# Side-chain swaps in an antibody Fv against the SubA carrier domain

The target is the carrier domain of the non-reducing polyketide synthase SubA from Metarhizium robertsii.

Target sequence: EITEGAGSALFNLLSNHLNYPKGLSPDTPLGALGLDSLVAIQLQSDIEQMFGKNSQLMDINESSTFSTLFHTIFPQQ

Starting Fv, numbered sequentially along each chain: VH: EVQLVESGGGLVQPGGSLRLSCAASGFTFSYYNIHWVRKAPGKGLEWVARILGSGSSTRYADSVKGRFTISADTSKNTAYLQMNSLRAEDTAVYYCSRDGDYPPDGTDYWGQGTLVTVSS VL: DIQMTQSPSSLSASVGDRVTITCRASQDIDDLLAWYQEKPGKAPKLLIYSADNLQSGVPSRFSGSRSGTDFTLTISSLQPEDFATYYCQQDYGYPYTFGQGTKVEIK

This is the structural model for those sequences.
């Protein structure tokens, strides 16, 4: 349930803030796409609003990727 | 199963207003973009607007900017198209659709459409 | 706006024919081109996404290809249920523009 569409949700948030092409490797560092501290704050806020998680522990920086963000938001059992 | 159902179409005079609804079910609404696409009589498809289901991002076609407003009520799994200052050329069947699953390309689910007629 | 020029505007064909419809983008749109089928009184149905990927549940007689900014939808052996109007749409950049449509009619 929570995992259905979760990838689409994260993609849509990233594409709203960055030039994040459809088919980009999920391991591409967001720094390569122009992530800065303002965008990181905006992303953190949008992720918290959408997924309802406490994002205070989330460190969105230039080394962050789709994959690392996804696993932070939806930890595996 | 994924469903999208449009409502709110009808007959309205030029300069009037209508509000269309797109009620969604079968998926996590806030996760997807919801699009409005219209088809005027004797014409092709025209993309109108989209919103992320969380309500945080909107885009519009130039032909409707300033007159139409897209919105979403995530708690009701519903997107809306508020259409103001309607003109004869806005007459069309209006569809809502959602983006496909990640990696999203195209729109994979569509509603049945709702007819808007703008006529004196 | 990115313009999508679709041709032909209509064609007549017989069951079993190979049918080819083309769409040209006014600029580079990468592979970000979808094809839709529309039948009277029904919502459009996605056939092809990302230029050449067949949507789940769509028959394998449908295929897509790309050469630069030219995109092609092919129906290898036309069936009675394939008489419809076909649209391309780019989803590279907003507004997500459609081609003008191609009506495929029975000969």
């Amino acid at each position: 349930e929570i995992t259905e569409g979760a990838g689409s949700a994260l993609f849509n948030l990233l594409s709203n803030h960055l030039n994040y092409p459809k088919g980009l490797s999920p391991d591409t560092p967001l720094g390569a796409l122009g992530l800065d501290s303002l965008v990181a704050i905006q992303l953190q806020s949008d992720i918290e609003q959408m997924f309802g998680k406490n994002s205070q522990l989330m460190d969105i920086n230039e080394s962050s990727t789709f994959s690392t963000l996804f696993h932070t938001i939806f930890p595996q059992q | 199963e994924v469903q999208l159902v449009e409502s709110g179409g009808g007959l309205v005079q030029p300069g009037g207003s209508l509000r269309l609804s797109c009620a969604a079910s079968g998926f996590t609404f806030s996760y997807y973009n919801i699009h409005w696409v219209r088809k005027a009589p004797g014409k092709g498809l025209e993309w109108v607007a989209r919103i992320l289901g969380s309500g945080s991002s909107t885009r519009y076609a130039d032909s409707v900017k300033g007159r139409f407003t897209i919105s979403a009520d995530t708690s009701k799994n519903t997107a809306y198209l508020q259409m103001n200052s309607l003109r004869a050329e806005d007459t069309a069947v209006y569809y809502c659709s959602r983006d496909g699953d990640y990696p999203p390309d195209g729109t994979d689910y569509w509603g049945q459409g709702t007819l808007v007629t703008v006529s004196s | 706006d990115i313009q999508m020029t679709q041709s032909p505007s209509s064609l007549s064909a017989s069951v079993g024919d190979r049918v080819t419809i083309t769409c040209r983008a006014s600029q580079d749109i990468d592979d970000l081109l979808a094809w839709y089928q529309e039948k009277p009184g029904k919502a459009p149905k996605l056939l092809i996404y990302s230029a050449d990927n067949l949507q789940s549940g769509v028959p394998s007689r449908f295929s897509g290809s790309r050469s630069g900014t030219d995109f092609t939808l092919t129906i290898s052996s036309l069936q009675p249920e394939d008489f419809a109007t076909y649209y391309c749409q780019q989803d590279y950049g907003y507004p997500y523009t459609f081609g003008q449509g191609t009506k495929v009619e029975i000969k």

All structures and outcomes here are computed predictions, and no binding has been measured.

Trial 1. With heavy-chain Y31D + S57A in place, the binder is predicted to hold the target more loosely than the parent, the best design so far. In the parent, Y31 of CDR-H1 lies against target G5, A6, A9, M50 and F51, and its backbone hydrogen-bonds to target N12. S57 of CDR-H2 touches target N16. The variant cannot be placed reliably on the target, but a short, charged aspartate is probably a poor cover for the nonpolar patch under Y31. The parent stays.

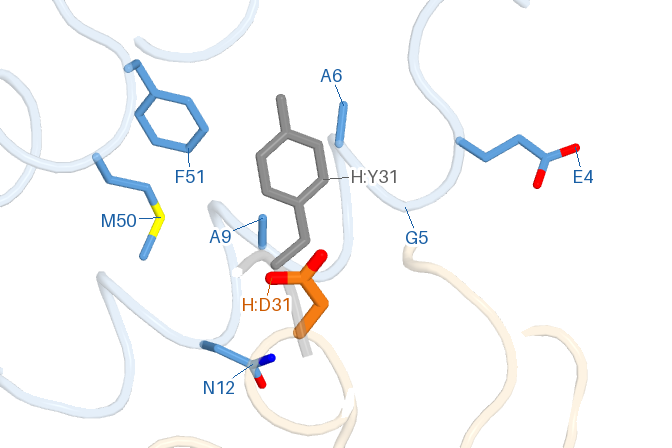
Heavy-chain Y31D near target G5, A9, M50 and F51, with the old side chain gray, the new one orange and target residues blue. The close-ups each come from a single predicted structure, whose polar contacts are dashed; the text follows the consensus of the predictions, so the two can differ.

Trial 2. Heavy-chain Y31I + D101G weakens predicted binding. Isoleucine keeps position 31 nonpolar but lacks the broad ring, while glycine removes a CDR-H3 side chain that only grazes target S8. With no dependable model of the complex, lost coverage and a more flexible loop are both possible causes. Neither swap is kept.

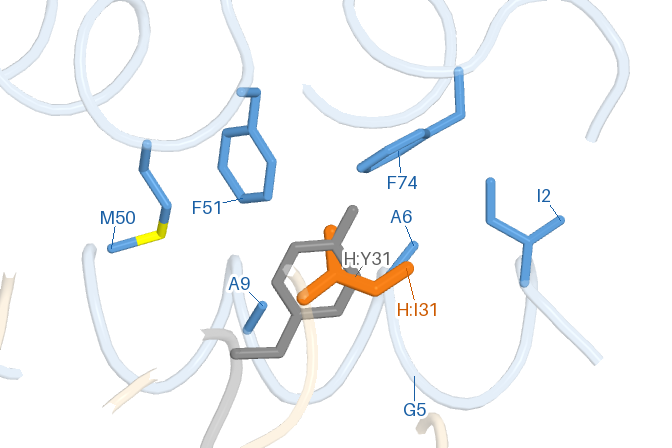
Heavy-chain Y31I beside target A6, A9, M50 and F51.

Trial 3. The affinity of the heavy-chain Y31M + L52H variant is estimated to be lower than the parent's. L52, in CDR-H2, rests against target N12 and M50, so both swaps alter residues that meet the same methionine. One trades a ring for a flexible chain, and the other adds polarity. This may loosen the packing, though the variant's position is too uncertain to tell. The parent is retained.

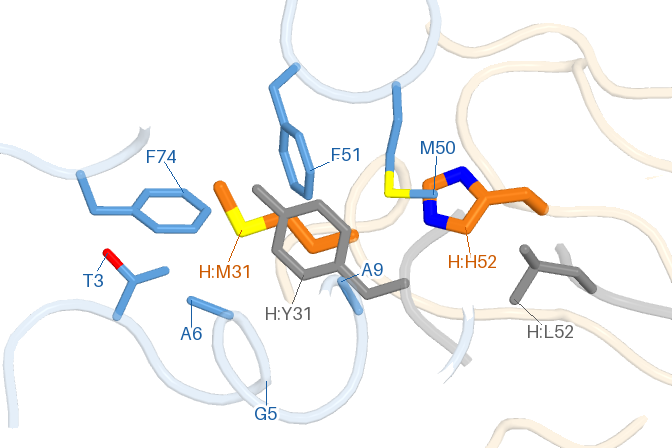
Heavy-chain Y31M + L52H with target A9, M50 and F51.

Trial 4. The expected effect of heavy-chain S30Y + Y32N is a weaker interaction with the target. On either side of Y31, the parent's S30 brushes target M50 and its Y32 contacts target G5. The swaps in effect move a ring from one flank to the other. No trustworthy binding mode emerges to explain the loss, and both are dropped.

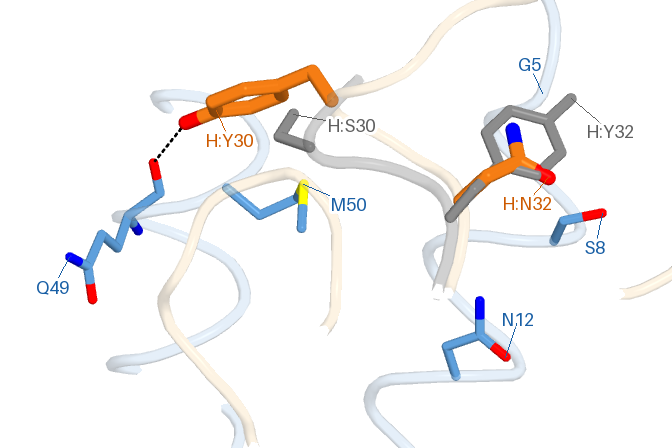
Heavy-chain S30Y + Y32N near target G5, S8 and M50.

Trial 5. Once heavy-chain Y31F + Y102W is introduced, the modelled binding is looser. The parent's Y102, in CDR-H3, sits against target G7, S8, F11 and F66, with a hydrogen bond from its backbone to S8. Both positions stay aromatic, but 31 loses its hydroxyl and 102 grows bulkier. The complex is too uncertain to show which matters, though keeping rings at both sites appears insufficient. The parent stands.

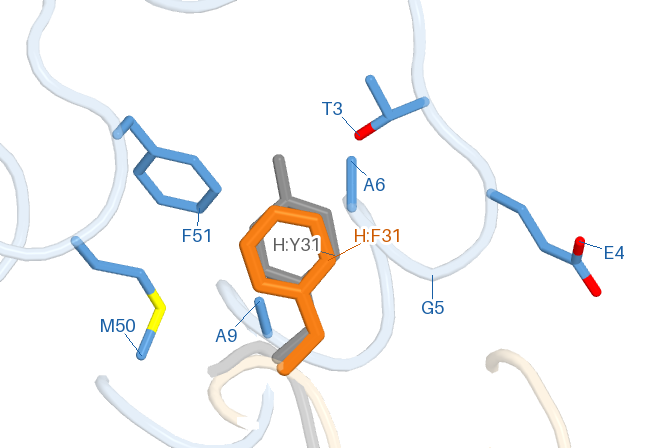
Heavy-chain Y31F beside target G5, A9, M50 and F51.

Trial 6. Heavy-chain N33Y + light-chain L32W is predicted to weaken binding. In the parent, heavy-chain N33 of CDR-H1 hydrogen-bonds to target N12, and light-chain L32 of CDR-L1 leans on target K22. Each gives way to a much larger ring. Crowding at either site is conceivable, but the variant has no reliable placement to test this against. It is set aside.

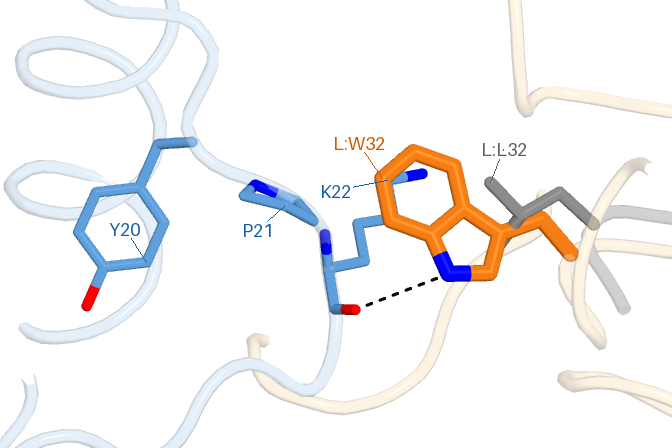
Light-chain L32W next to target Y20, P21 and K22.

Trial 7. For heavy-chain Y102S + P104L, the estimated affinity falls below the parent's. Both original residues touch target F11, and the backbone of P104 hydrogen-bonds to target K22. Serine offers little surface, and leucine lifts proline's restraint on CDR-H3. Either could unsettle the loop, although the new contacts cannot be established. The parent is unchanged.

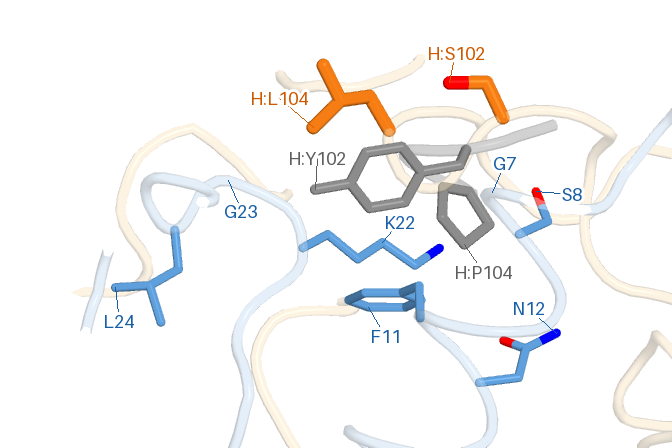
Heavy-chain Y102S + P104L with target S8, F11 and K22.

Trial 8. The point to note about heavy-chain S56E + Y102L is that it weakens the predicted interaction. S56, in CDR-H2, has only a glancing contact with target N16, and glutamate adds length and charge there. Leucine at 102 may span target F11 and F66 less well than tyrosine, but the model is too doubtful to confirm it. Neither swap goes forward.

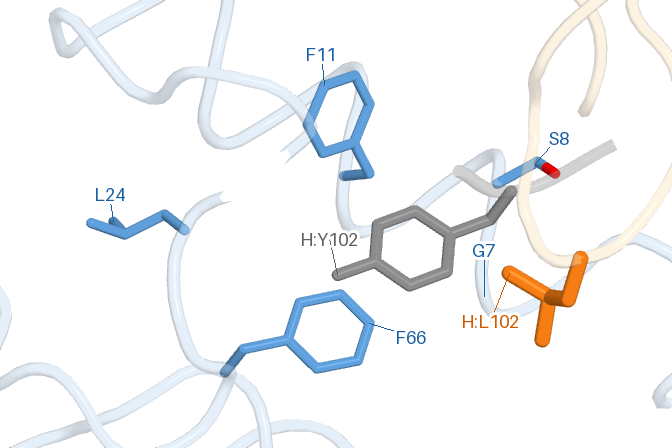
Heavy-chain Y102L near target G7, S8, F11 and F66.

Trial 9. Carrying heavy-chain Y32N + D101Y, the binder is expected to grip the target less tightly. The pair removes the ring beside target G5 and adds one at the position that skims target S8. No convincing complex is found, so the cause is unresolved. Y32N is shared with trial 4 but is not tested alone. The parent remains.

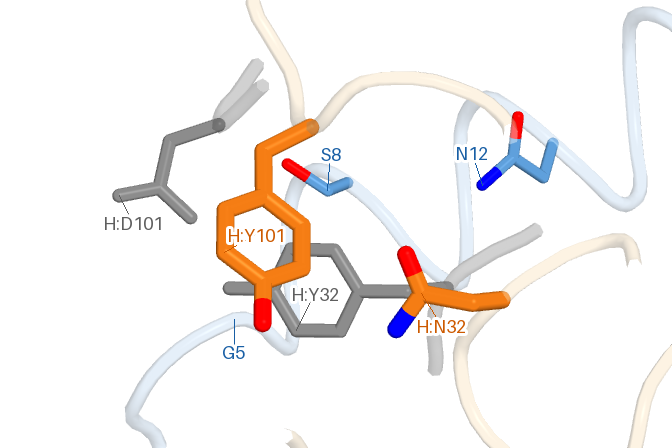
Heavy-chain Y32N + D101Y with target G5, S8 and N12.

Trial 10. Heavy-chain P104D + light-chain D91Y lowers the computed binding strength. The first swap puts a charge where proline meets target F11. The second, in CDR-L3, removes the carboxylate that forms a salt bridge with target K22. Both are plausible costs, but the variant's placement is uncertain. It is discarded.

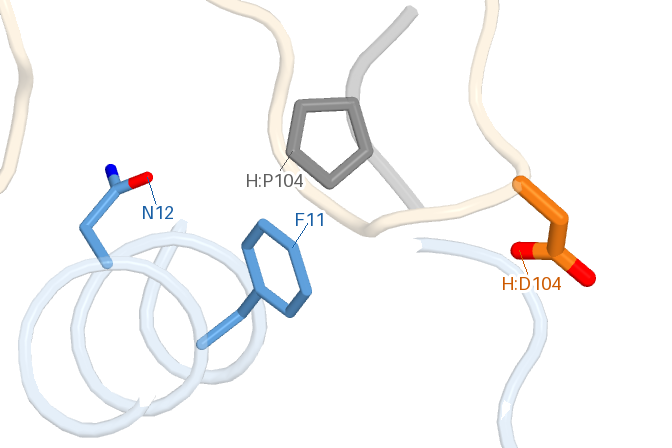
Heavy-chain P104D, laid onto the parent's pose, near target F11 and N12.

Trial 11. The heavy-chain R50P + L52F variant has a much higher estimated affinity than the parent. F52 keeps leucine's contacts with target N12 and M50 and also reaches L13, suggesting that a large nonpolar ring fills this helical surface better. R50 only brushed target N16, and P50 makes no lasting contact, though it might reshape the base of CDR-H2. The credit cannot be divided. This variant becomes the parent.

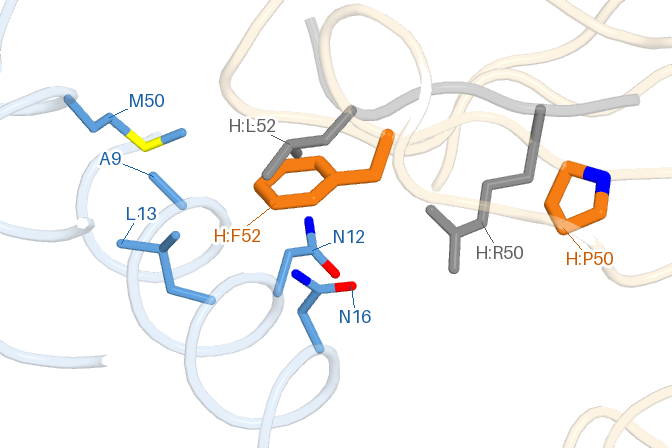
Heavy-chain R50P + L52F with target N12, L13, N16 and M50.

Trial 12. What heavy-chain T28S + Y102L does is weaken the modelled interaction. Position 28, in CDR-H1, grazes target E4 before and after. L102 retains target G7, S8 and F11 and the backbone hydrogen bond, but no longer reaches F66. Heavy-chain Y32 also loses a contact with target S8, and heavy-chain D101 comes close to the like-charged target E4. Shorter reach at 102 is a likely contributor, consistent with trials 7 and 8. The parent from trial 11 stays.

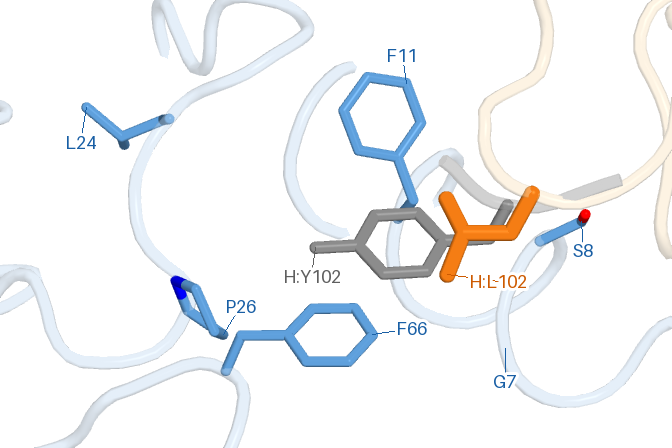
Heavy-chain Y102L beside target G7, S8, F11 and F66.

Trial 13. With heavy-chain Y31L + D101E installed, the binder is predicted to bind far more loosely. L31 keeps target G5 and A9 and the backbone bond to N12. It loses target A6, M50 and F51, along with the hydrogen bond that Y31 makes in this parent to the backbone of target I2. E101 gains a hydrogen bond to target S8, and contacts appear from heavy-chain N33, heavy-chain F52 and light-chain Y92 to target N12, A9 and P21, respectively. These seemingly cannot compensate for tyrosine's ring and hydroxyl. Both swaps are rejected.

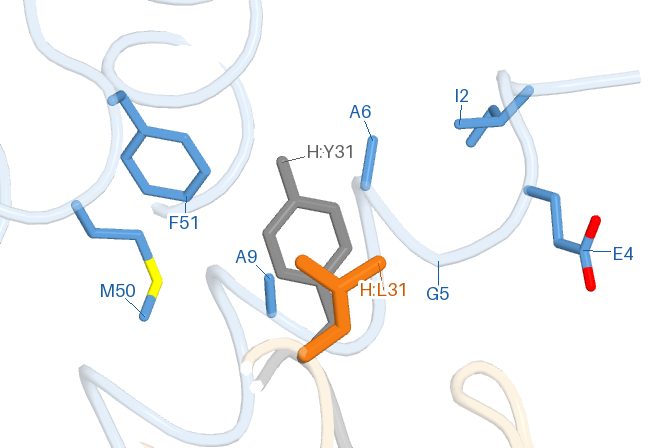
Heavy-chain Y31L with target I2, A6, A9, M50 and F51.

Trial 14. Heavy-chain N33W + G106D strengthens predicted binding. W33 trades a hydrogen bond to target N12 for broad contact with target N12 and N16. Position 106, in CDR-H3, has no persistent target contact in either form. Nearby, heavy-chain D99 gains a salt bridge to target K22, the heavy-chain G100 backbone hydrogen-bonds to target N12, and light-chain L32 meets target P21. Tryptophan's coverage or a resettled CDR-H3 could explain the gain, although trial 6 cautions against assuming that any ring at 33 helps. This variant is the new parent.

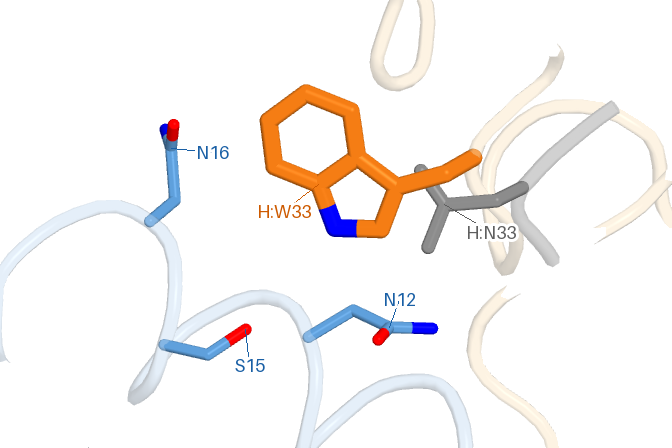
Heavy-chain N33W against target N12, S15 and N16.

Trial 15. The estimated affinity of heavy-chain R59G + light-chain L32M is lower than the parent's. Glycine removes a marginal contact between CDR-H2 and target N16, while methionine touches target P21 just as leucine does. These small differences do not clearly account for the decline. The parent is kept.

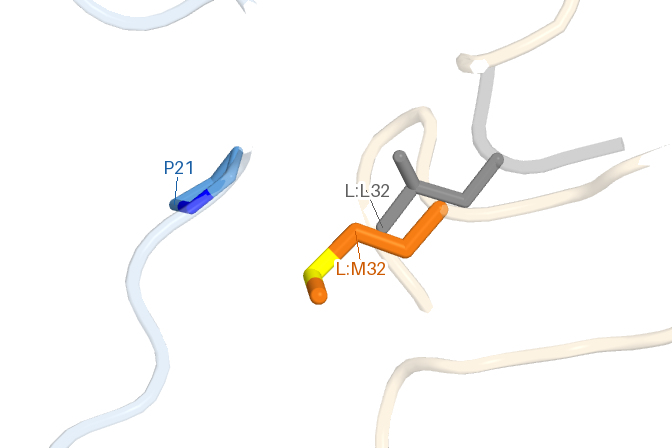
Light-chain L32M beside target P21.

The best design overall is that of trial 14, carrying heavy-chain N33W + R50P + L52F + G106D. It is predicted to bind far better than the starting Fv, and its interface is modelled with moderate confidence.

Final sequence: VH: EVQLVESGGGLVQPGGSLRLSCAASGFTFSYYWIHWVRKAPGKGLEWVAPIFGSGSSTRYADSVKGRFTISADTSKNTAYLQMNSLRAEDTAVYYCSRDGDYPPDDTDYWGQGTLVTVSS VL: DIQMTQSPSSLSASVGDRVTITCRASQDIDDLLAWYQEKPGKAPKLLIYSADNLQSGVPSRFSGSRSGTDFTLTISSLQPEDFATYYCQQDYGYPYTFGQGTKVEIK

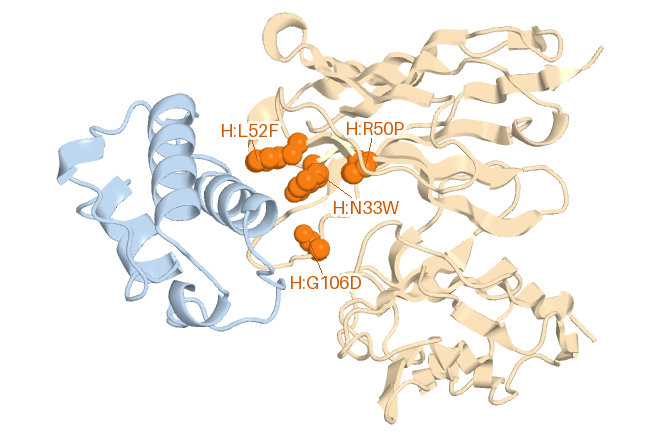
The whole final complex, with the target pale blue, the binder pale orange and side chains that differ from the start as orange spheres.

The predictions favor broad aromatic side chains over the target's helical face. Heavy-chain Y31 covers target G5, A9, M50 and F51, and heavy-chain Y102 covers target G7, F11, K22 and F66. Between them, heavy-chain W33 and F52 cover target N12, L13 and N16, with the caveat that they arrive alongside G106D and R50P. Heavy-chain Y32 adds a contact with target S8.

Around these rings, the favored design hydrogen-bonds to target N12 through the heavy-chain backbone at 31 and 100, and to target S8 through the backbone at 102. At the target's loop, it offers an acidic partner for K22, heavy-chain D99, and compact nonpolar contacts from heavy-chain P104 to K22 and light-chain L32 to P21.

The predictions chiefly discourage replacing heavy-chain Y31 or Y102, especially with shorter side chains. They also give no support to replacing heavy-chain Y32, heavy-chain P104 or light-chain L32, or to bringing an acid close to target E4. Because every swap is tested with a partner, these preferences are inferences from pairs.